An aspartate on a short loop between two helices is the landmark of this site, on a TetR family transcriptional regulator C-terminal domain-containing protein. The binder is an antibody Fv. Every structure and binding verdict here comes from computation, not experiment.

Target: MRQIIDTPGDKLTGLAELIAESAGPGRERALAERELATLAARRPALRPVARRWRENIAELIATLTDDLDAISAAVAASDGLCTAILLDNAPADPNHLRAVLKRTLSR

Starting Fv: VH: QVQLQESGPGLVKPSETLSLTCAVSGYSSSSDFRFGWIRQPPGKGLEWIGSIARSGSTYYNPSLKSRVTISVDTSKNQFSLKLSSVTAADTAVYYCAGVSYGPGATYNWGQGTLVTVSS VL: QSVLTQPPSVSAAPGQKVTISCSGSSSNIGKKRVSWYQQLPGTAPKRLIYDNSKRPSGIPDRFSGSKSGTSATLGITGLQTGDEADYYCGTGSILRNPVFGGGTKLEIK

Folding the sequences together gives this model.
């Protein structure tokens, strides 16, 4: 995530590719992030780590817009897309993921 | 609604460290945030100092970076500014400002606090 | 001196319109989004325009922003005496190394 923020280039493509990894090499990380978020609701000591994914996405999208509703929408969409990929247990098309993310930034 | 309030000494001697605290209220304890400091010398324009996220991640104005430390204490809902080696040029109104992300998020500013650097 | 250049002052009568210019370069206004801030006397700045031309909730549509090339413009129509303030342009995110103009004092005569 930090690498995408600090690297020149299309940040939405980088985020979409990272989300797409939930179907492959990033599957265990994506599962752990969702499990950690649920557990952190009961265990406050876990909340700083559980927030990291959402904070990183918000910070990445904040490089593209000052629209706070768009930032919130992109964070929610990223979490939802990861969850859907995990439920489908199948490869995801990064171009489709990027298109969904781009829709959260529309006026 | 998120509210920000600056506090700290209004007078600092040259060569000492300016130290301010911003108290943050009205945000969800689970929300991510980024808050920071902006200053305005009397009768002059705005200068951004830096910002800090809940995680402790910072950005600093390159022109001030060697003298600035911003830190956050999430248990107290506070963040702070330390500006070292001050001179009269650091006399300004200091504002804290930023955002707590999530539903109903807004950009918020404190009311500002004047800090005078004088012998 | 500010990297972003604004006129030091502008004036107009109530009910009229004004524009306030913000001149920069390809490295700031040319590449980055522009915001505009109003600072009423004795108060903190308030954001009027973000992402070049969008208004936050609660900002009336008589405030408008635009950007072309390396310049940006704040437009204010239907001027009211309460609009007398300092106006600042800024580039980039206020959270991540914004650059501000020197400010423009609007006087209502």
């Amino acid at each position: 995530m930090r690498q995408i923020i600090d690297t020149p280039g299309d940040k939405l493509t980088g985020l979409a590719e990272l989300i797409a990894e939930s179907a492959g090499p990033g599957r265990e990380r994506a599962l752990a992030e969702r499990e950690l978020a649920t557990l952190a609701a009961r265990r406050p000591a876990l909340r700083p780590v559980a927030r990291r994914w959402r904070e990183n996405i918000a910070e990445l999208i904040a490089t593209l817009t000052d629209d706070l509703d768009a930032i919130s929408a992109a964070v929610a969409a990223s979490d939802g897309l990861c969850t859907a990929i995990l439920l489908d247990n199948a490869p995801a098309d990064p171009n489709h993921l990027r298109a969904v993310l781009k829709r959260t930034l529309s006026r | 609604q998120v509210q920000l309030q600056e506090s700290g000494p209004g007078l600092v001697k040259p060569s000492e460290t300016l130290s301010l605290t911003c108290a943050v209220s009205g945000y969800s304890s689970s929300s991510d945030f980024r808050f920071g400091w902006i200053r305005q010398p009397p009768g002059k324009g705005l200068e951004w100092i830096g910002s800090i996220a809940r995680s402790g991640s910072t950005y600093y104005n390159p022109s001030l970076k060697s003298r600035v430390t911003i830190s956050v204490d999430t248990s107290k809902n506070q963040f702070s500014l330390k500006l070292s080696s001050v001179t009269a040029a650091d006399t300004a109104v200091y504002y804290c400002a930023g955002v707590s992300y999530g539903p109903g998020a807004t950009y918020n500013w404190g009311q500002g606090t004047l800090v005078t650097v004088s012998s | 001196q500010s990297v972003l250049t604004q006129p030091p002052s502008v004036s107009a009568a109530p009910g009229q319109k004004v524009t306030i210019s913000c001149s920069g370069s390809s490295s700031n206004i040319g590449k980055k989004r522009v915001s505009w801030y109003q600072q009423l006397p004795g108060t903190a700045p308030k954001r009027l325009i973000y992402d070049n031309s969008k208004r936050p909730s609660g900002i009336p549509d008589r405030f408008s922003g635009s950007k072309s090339g390396t310049s940006a413009t704040l437009g204010i129509t239907g001027l009211q005496t309460g609009d007398e303030a300092d106006y600042y342009c800024g580039t980039g995110s206020i959270l991540r190394n914004p650059v501000f103009g020197g400010g423009t004092k609007l006087e209502i005569k």

Numbering runs sequentially along each chain, not by an antibody scheme. That aspartate is target D66, and it starts out salt-bridged to light R33, with light Y50 and D51 hydrogen-bonding to the same loop. On the preceding helix, target E55 meets heavy S55 and target E59 pairs with heavy R34. Heavy V99 and Y101 cover nonpolar target A58, L68 and I71. Each candidate is made from the template, meaning the best design so far.

## Candidate 1

The short version for heavy S31D/R54S/T106S: far worse predicted binding. The original residues only graze target R51, E55 and L68, respectively. No reliable pose emerges, and such light contacts don't explain the drop.

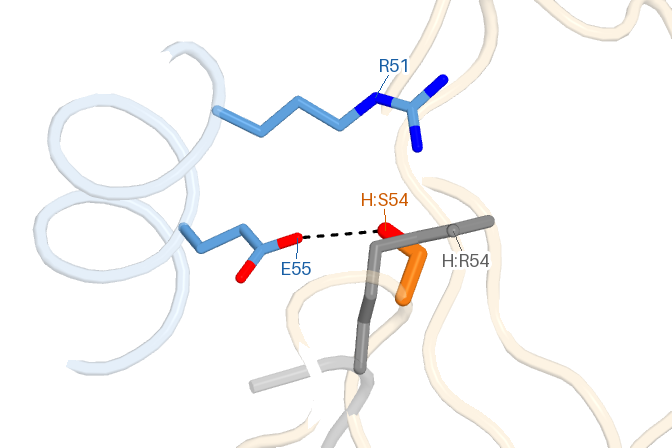
Heavy R54S near target R51 and E55, with the old side chain gray, the new one orange and target residues blue. These views use one predicted model apiece and draw its polar contacts as dashes; the text counts only contacts that most of the models share.

## Candidate 2

It would seem that heavy S31D/R54S with light K32R leaves predicted affinity far lower. Light K32 has no stable contact to lose, and again the pose is uncertain. Suspicion falls on the repeated heavy pair, which shifts charge negative near target E55, but neither swap is isolated.

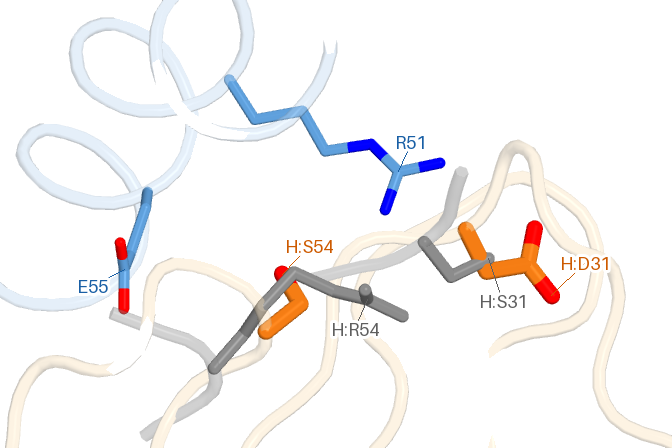
Heavy S31D/R54S beside target R51 and E55.

## Candidate 3

For heavy A53F with light R33P/S93N, the computed verdict is an impaired binder. Light P33 still rests against target L64 and T65, but loses arginine's salt bridge to D66 and hydrogen bonds to the A62 and T63 backbone. That plausibly outweighs heavy F53's new packing against target E55.

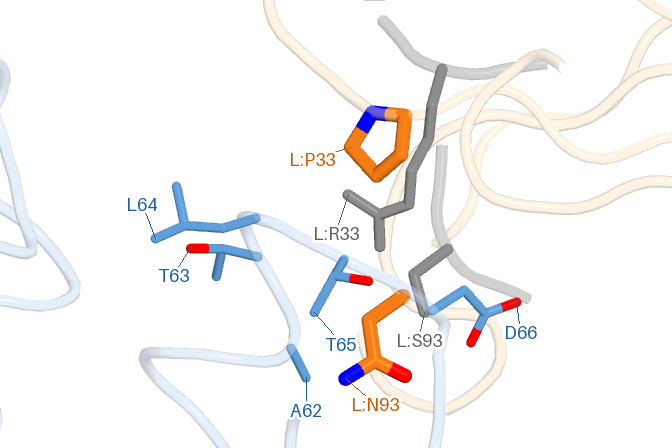
Light R33P/S93N along target A62 through D66.

## Candidate 4

Per the model, binding after heavy A53K/R54E with light S93N moves sharply downward. The old residues merely brush target E55 and D66. Heavy E54 might repel target E55, though there is no dependable pose to check.

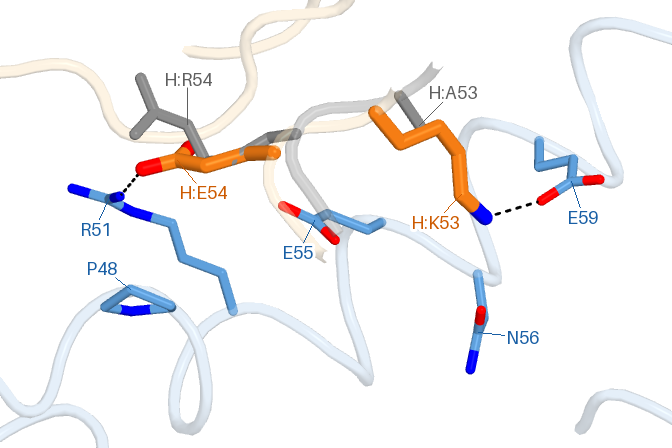
Heavy A53K/R54E near target R51, E55 and E59.

## Candidate 5

Heavy S29Y/A105W with light Y50R gets flagged for lower predicted affinity. Heavy W105 lies against target L68 and I71 and hydrogen-bonds to S72. Light R50 gives up tyrosine's hold on target D66 and D67 for a salt bridge to D69. The whole pose changes, so the new contacts aren't simple additions.

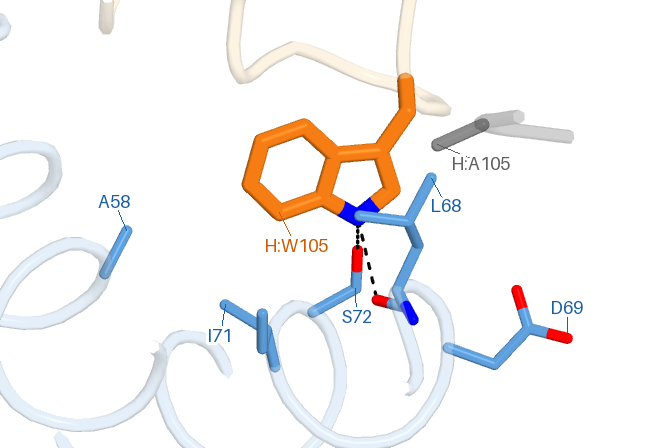
Heavy A105W with target L68, I71 and S72.

## Candidate 6

In short, heavy S30A/G102D with light Y50T is expected to bind far worse. No trustworthy pose results. Threonine is probably too short to replace tyrosine against target D66 and D67, while heavy D102 adds charge where glycine skims target S72.

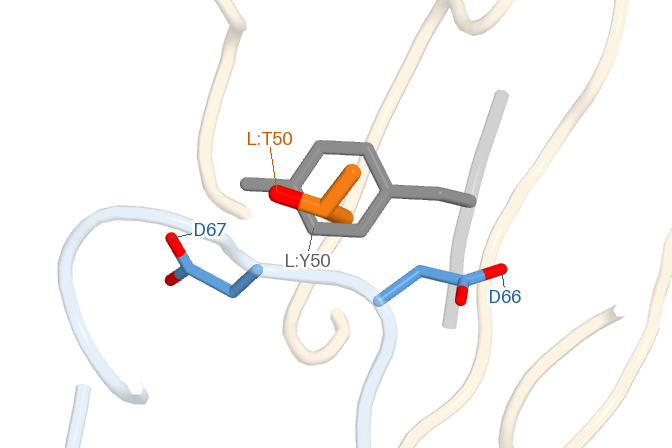
Light Y50T beside target D66 and D67.

## Candidate 7

Heavy S31A/R34N with light S35T appears to leave modelled affinity much lower. The two serines make only glancing contact, but heavy R34 pairs with target E59. Neutral asparagine cannot keep that salt bridge, a reasonable suspect even without a settled pose.

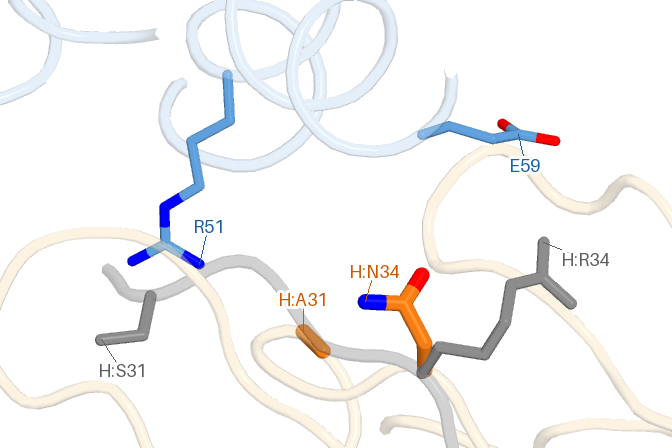
Heavy S31A/R34N with target R51 and E59.

## Candidate 8

The predicted verdict on heavy R34P/S55N/Y101S is a badly impaired binder. The swaps disturb a salt bridge to target E59, a hydrogen bond to E55 and aromatic cover over A58 and I71. With no credible pose, any of these could be responsible.

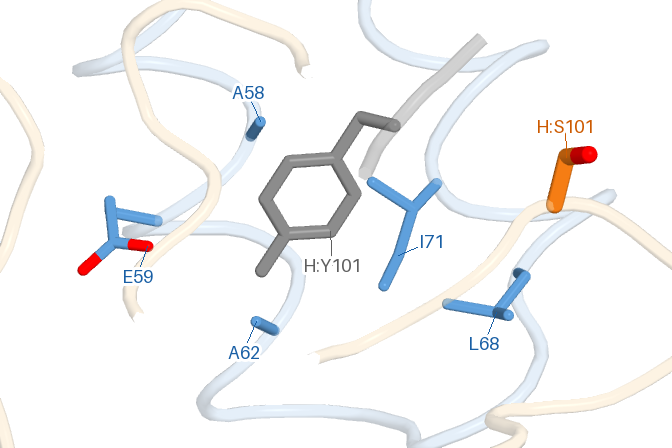
Heavy Y101S laid onto the template's pose, near target A58 and I71.

## Candidate 9

Modelled binding after heavy S57L with light G92W/R96G falls steeply. The side chains that hydrogen-bond to target R2 and pair with D6 are gone, and tryptophan may crowd the space beside target D66. The pose is unresolved, so crowding is a guess.

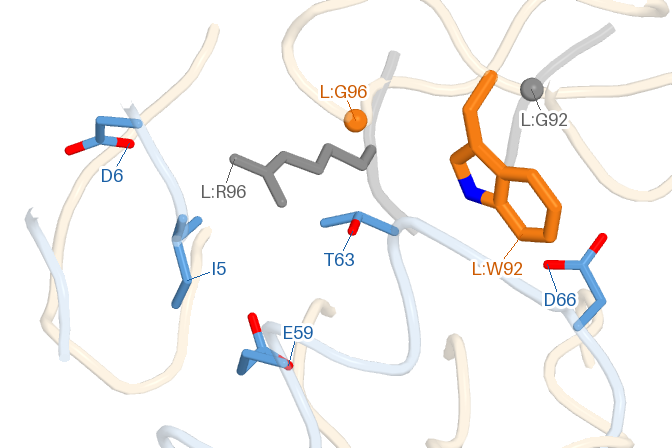
Light G92W/R96G laid onto the template's pose, near target D6 and D66.

## Candidate 10

For heavy R54Y/S57R/V99I, the computed affinity flag points down. Heavy Y54 gains contacts with target P48, R52 and E55. Heavy R57 reaches target D6, but replaces a hydrogen bond to R2 with a like-charge approach, and heavy I99 has less contact with target L68 than valine. Those costs may exceed the gains.

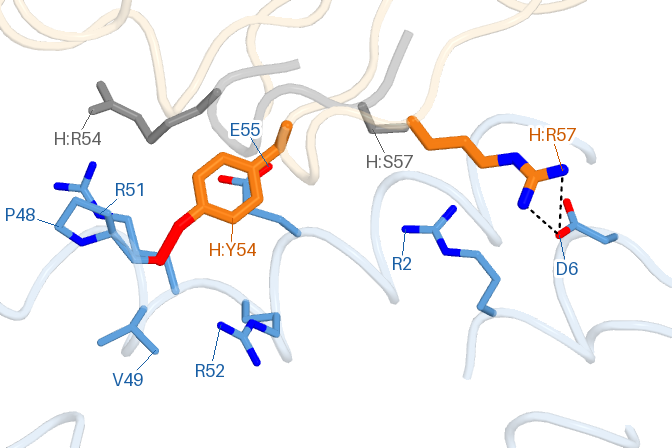
Heavy R54Y/S57R with target R2, D6, P48, R52 and E55.

## Candidate 11

The short version for heavy S29R/R54K/Y101R: binding is predicted to be much weaker. Of the three originals, only heavy Y101 makes substantial contact, against target A58 and I71. A charged arginine probably suits that nonpolar patch poorly, though no firm pose confirms it.

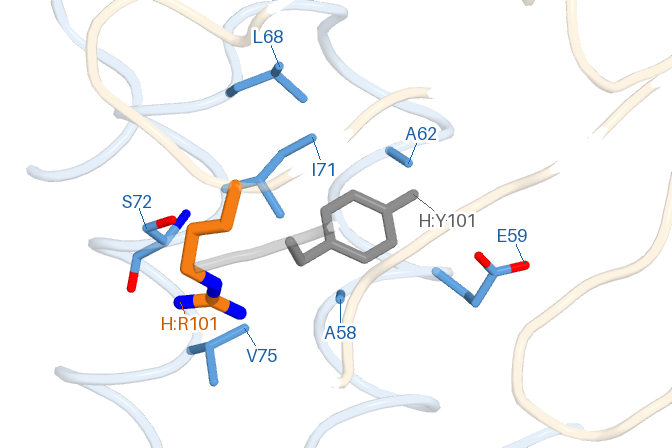
Heavy Y101R laid onto the template's pose, near target A58, L68 and I71.

## Candidate 12

It would seem that heavy A53G/R54S/Y59H leaves predicted affinity higher. Heavy S54 hydrogen-bonds through its backbone to target E55, and heavy H59 hydrogen-bonds to target E59, where their predecessors only grazed. Heavy G53 stays marginal.

The neighbouring charges sort themselves out too. Heavy D32 leaves target E55 to pair with target R51 and R54, while heavy R34 gains a salt bridge to E55. Smaller side chains may allow this better match, though no single swap can claim it. Since heavy R54S is tolerated here, S31D looks more suspect in the first two candidates. This becomes the template.

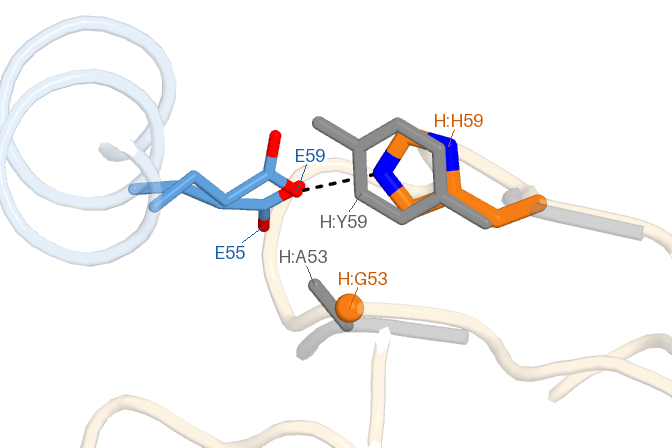
Heavy A53G/Y59H near target E55 and E59, with the old binder laid onto the new pose.

## Candidate 13

On heavy D32T/V99T/Y107F, the model's verdict is an impaired binder. Neutral heavy T32 loses the salt bridges to target R51 and R54, and heavy R34 lets go of E55. That network seems the likeliest cost, although heavy F107 also loosens from target L68, which heavy T99 still touches.

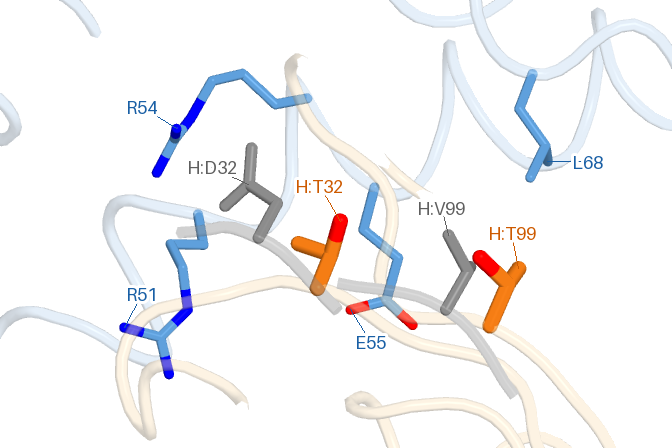
Heavy D32T/V99T with target R51, R54, E55 and L68.

## Candidate 14

Per the model, heavy G53I/V99M with light R33F sends binding far below the template's. Light F33 lies along target T63 through D66 but cannot supply arginine's hydrogen bonds or salt bridge. Heavy M99 hardly contacts target L68, and heavy D32 loses its salt bridges, so the damage is probably spread across both chains.

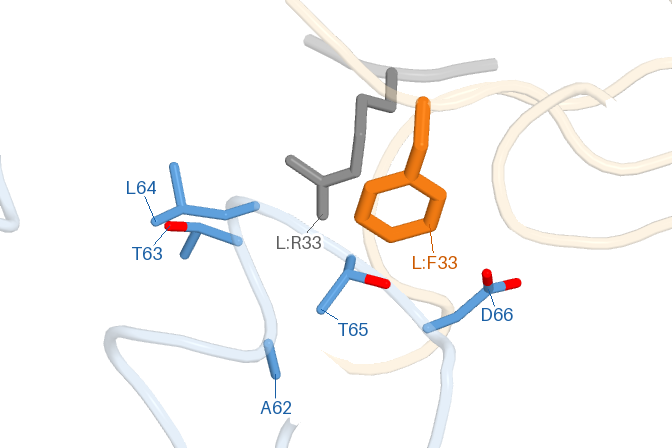
Light R33F along target A62 through D66.

## Candidate 15

Heavy S57N/Y101N/G104M is flagged for a large drop in expected affinity. Heavy S57 and G104 are peripheral, whereas Y101 rests on target I71. Losing that ring is a plausible cause, but the candidate has no reliable pose.

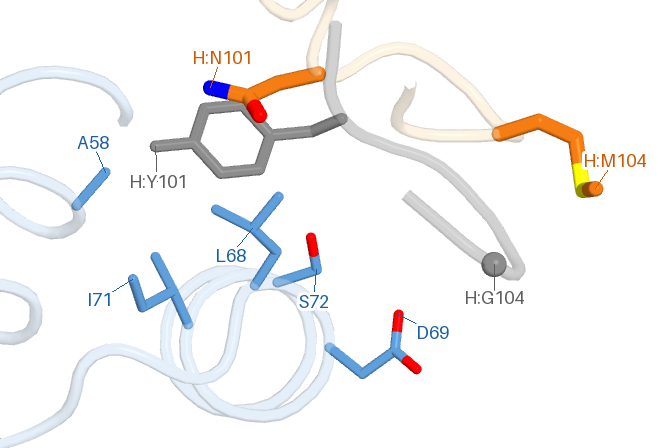
Heavy Y101N/G104M near target A58, D69 and I71.

## Candidate 16

Briefly, heavy S31N/S54E/Y101F is predicted to bind far worse. No convincing pose is found. As in candidate 4, glutamate lands near target E55, suggesting repulsion. Phenylalanine keeps a ring for target I71, but the missing hydroxyl could matter too.

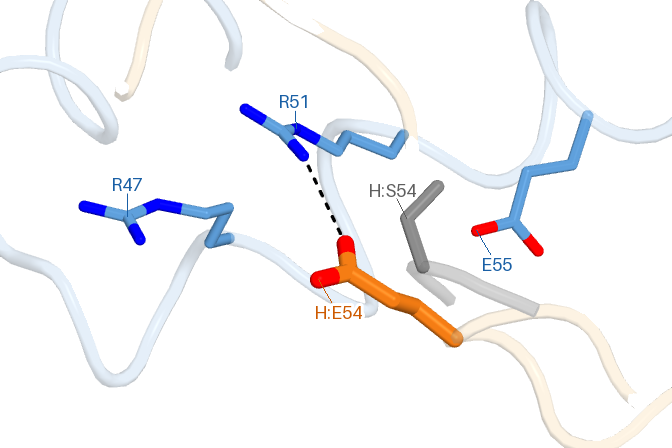
Heavy S54E near target R47, R51 and E55.

## Candidate 17

Heavy S31Q/S54L with light Y50D seems to leave computed affinity far lower. Light D50 puts a carboxylate against target D66 and D67, where repulsion is likely. Meanwhile heavy L54 loses the backbone hydrogen bond to target E55, and heavy D32's salt bridges disappear.

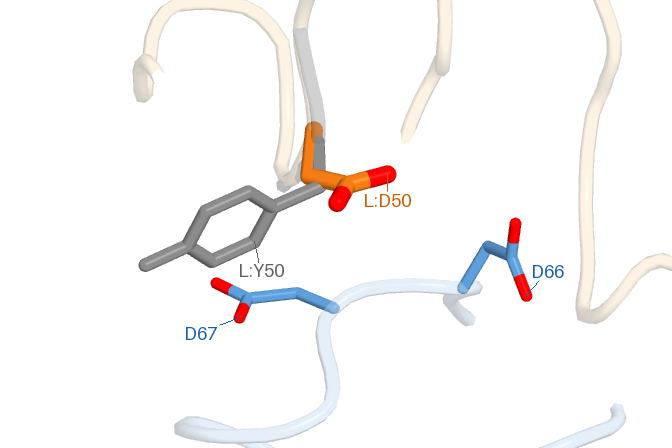
Light Y50D beside target D66 and D67, with the old binder laid onto the new pose.

## Candidate 18

For heavy H59K/P103Y/T106S, the predicted verdict is an improved binder. Heavy K59 turns histidine's hydrogen bond with target E59 into a salt bridge, despite sitting near target R2. Heavy Y103 makes no lasting contact, and S106 only skims target L68.

Elsewhere, heavy Y101 shifts from target I71 to A58, heavy G102 hydrogen-bonds to S72, and light S93 takes over from light S35 at D66. Lysine offers the most direct explanation, but the other swaps could help by reshaping their loop. All three are kept.

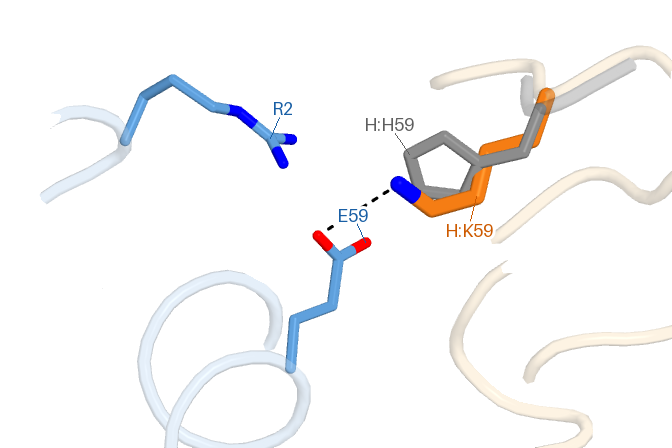
Heavy H59K with target R2 and E59.

## What this target wants

Candidate 18 is the best overall, predicted to bind far better than the start. It carries heavy A53G/R54S/Y59K/P103Y/T106S and an unchanged light chain.

Final Fv: VH: QVQLQESGPGLVKPSETLSLTCAVSGYSSSSDFRFGWIRQPPGKGLEWIGSIGSSGSTKYNPSLKSRVTISVDTSKNQFSLKLSSVTAADTAVYYCAGVSYGYGASYNWGQGTLVTVSS VL: QSVLTQPPSVSAAPGQKVTISCSGSSSNIGKKRVSWYQQLPGTAPKRLIYDNSKRPSGIPDRFSGSKSGTSATLGITGLQTGDEADYYCGTGSILRNPVFGGGTKLEIK

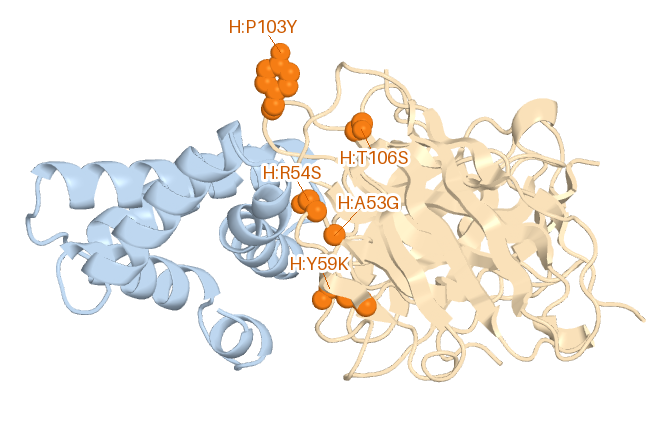
The whole final complex, target pale blue and binder pale orange, with side chains that differ from the start as orange spheres.

Along the charged helix, the predictions favor matched partners: an acid at heavy 32 for target R51 and R54, arginine at heavy 34 for E55 and E59, and lysine at heavy 59 for E59. Small residues at heavy 53 through 55 accompany that arrangement. Heavy V99 and Y101 supply nonpolar cover for target L68 and A58.

At the target's D66 loop, they favor keeping the hydrogen-bonding side chains of light R33 and Y50. Light D51 also bonds there but is never varied.

They argue against acids at heavy 31, heavy 54 or light 50, bulk at heavy 53, and stripping charge from heavy 32 or 34. Every swap is tested alongside others, so these preferences remain inferences about each position.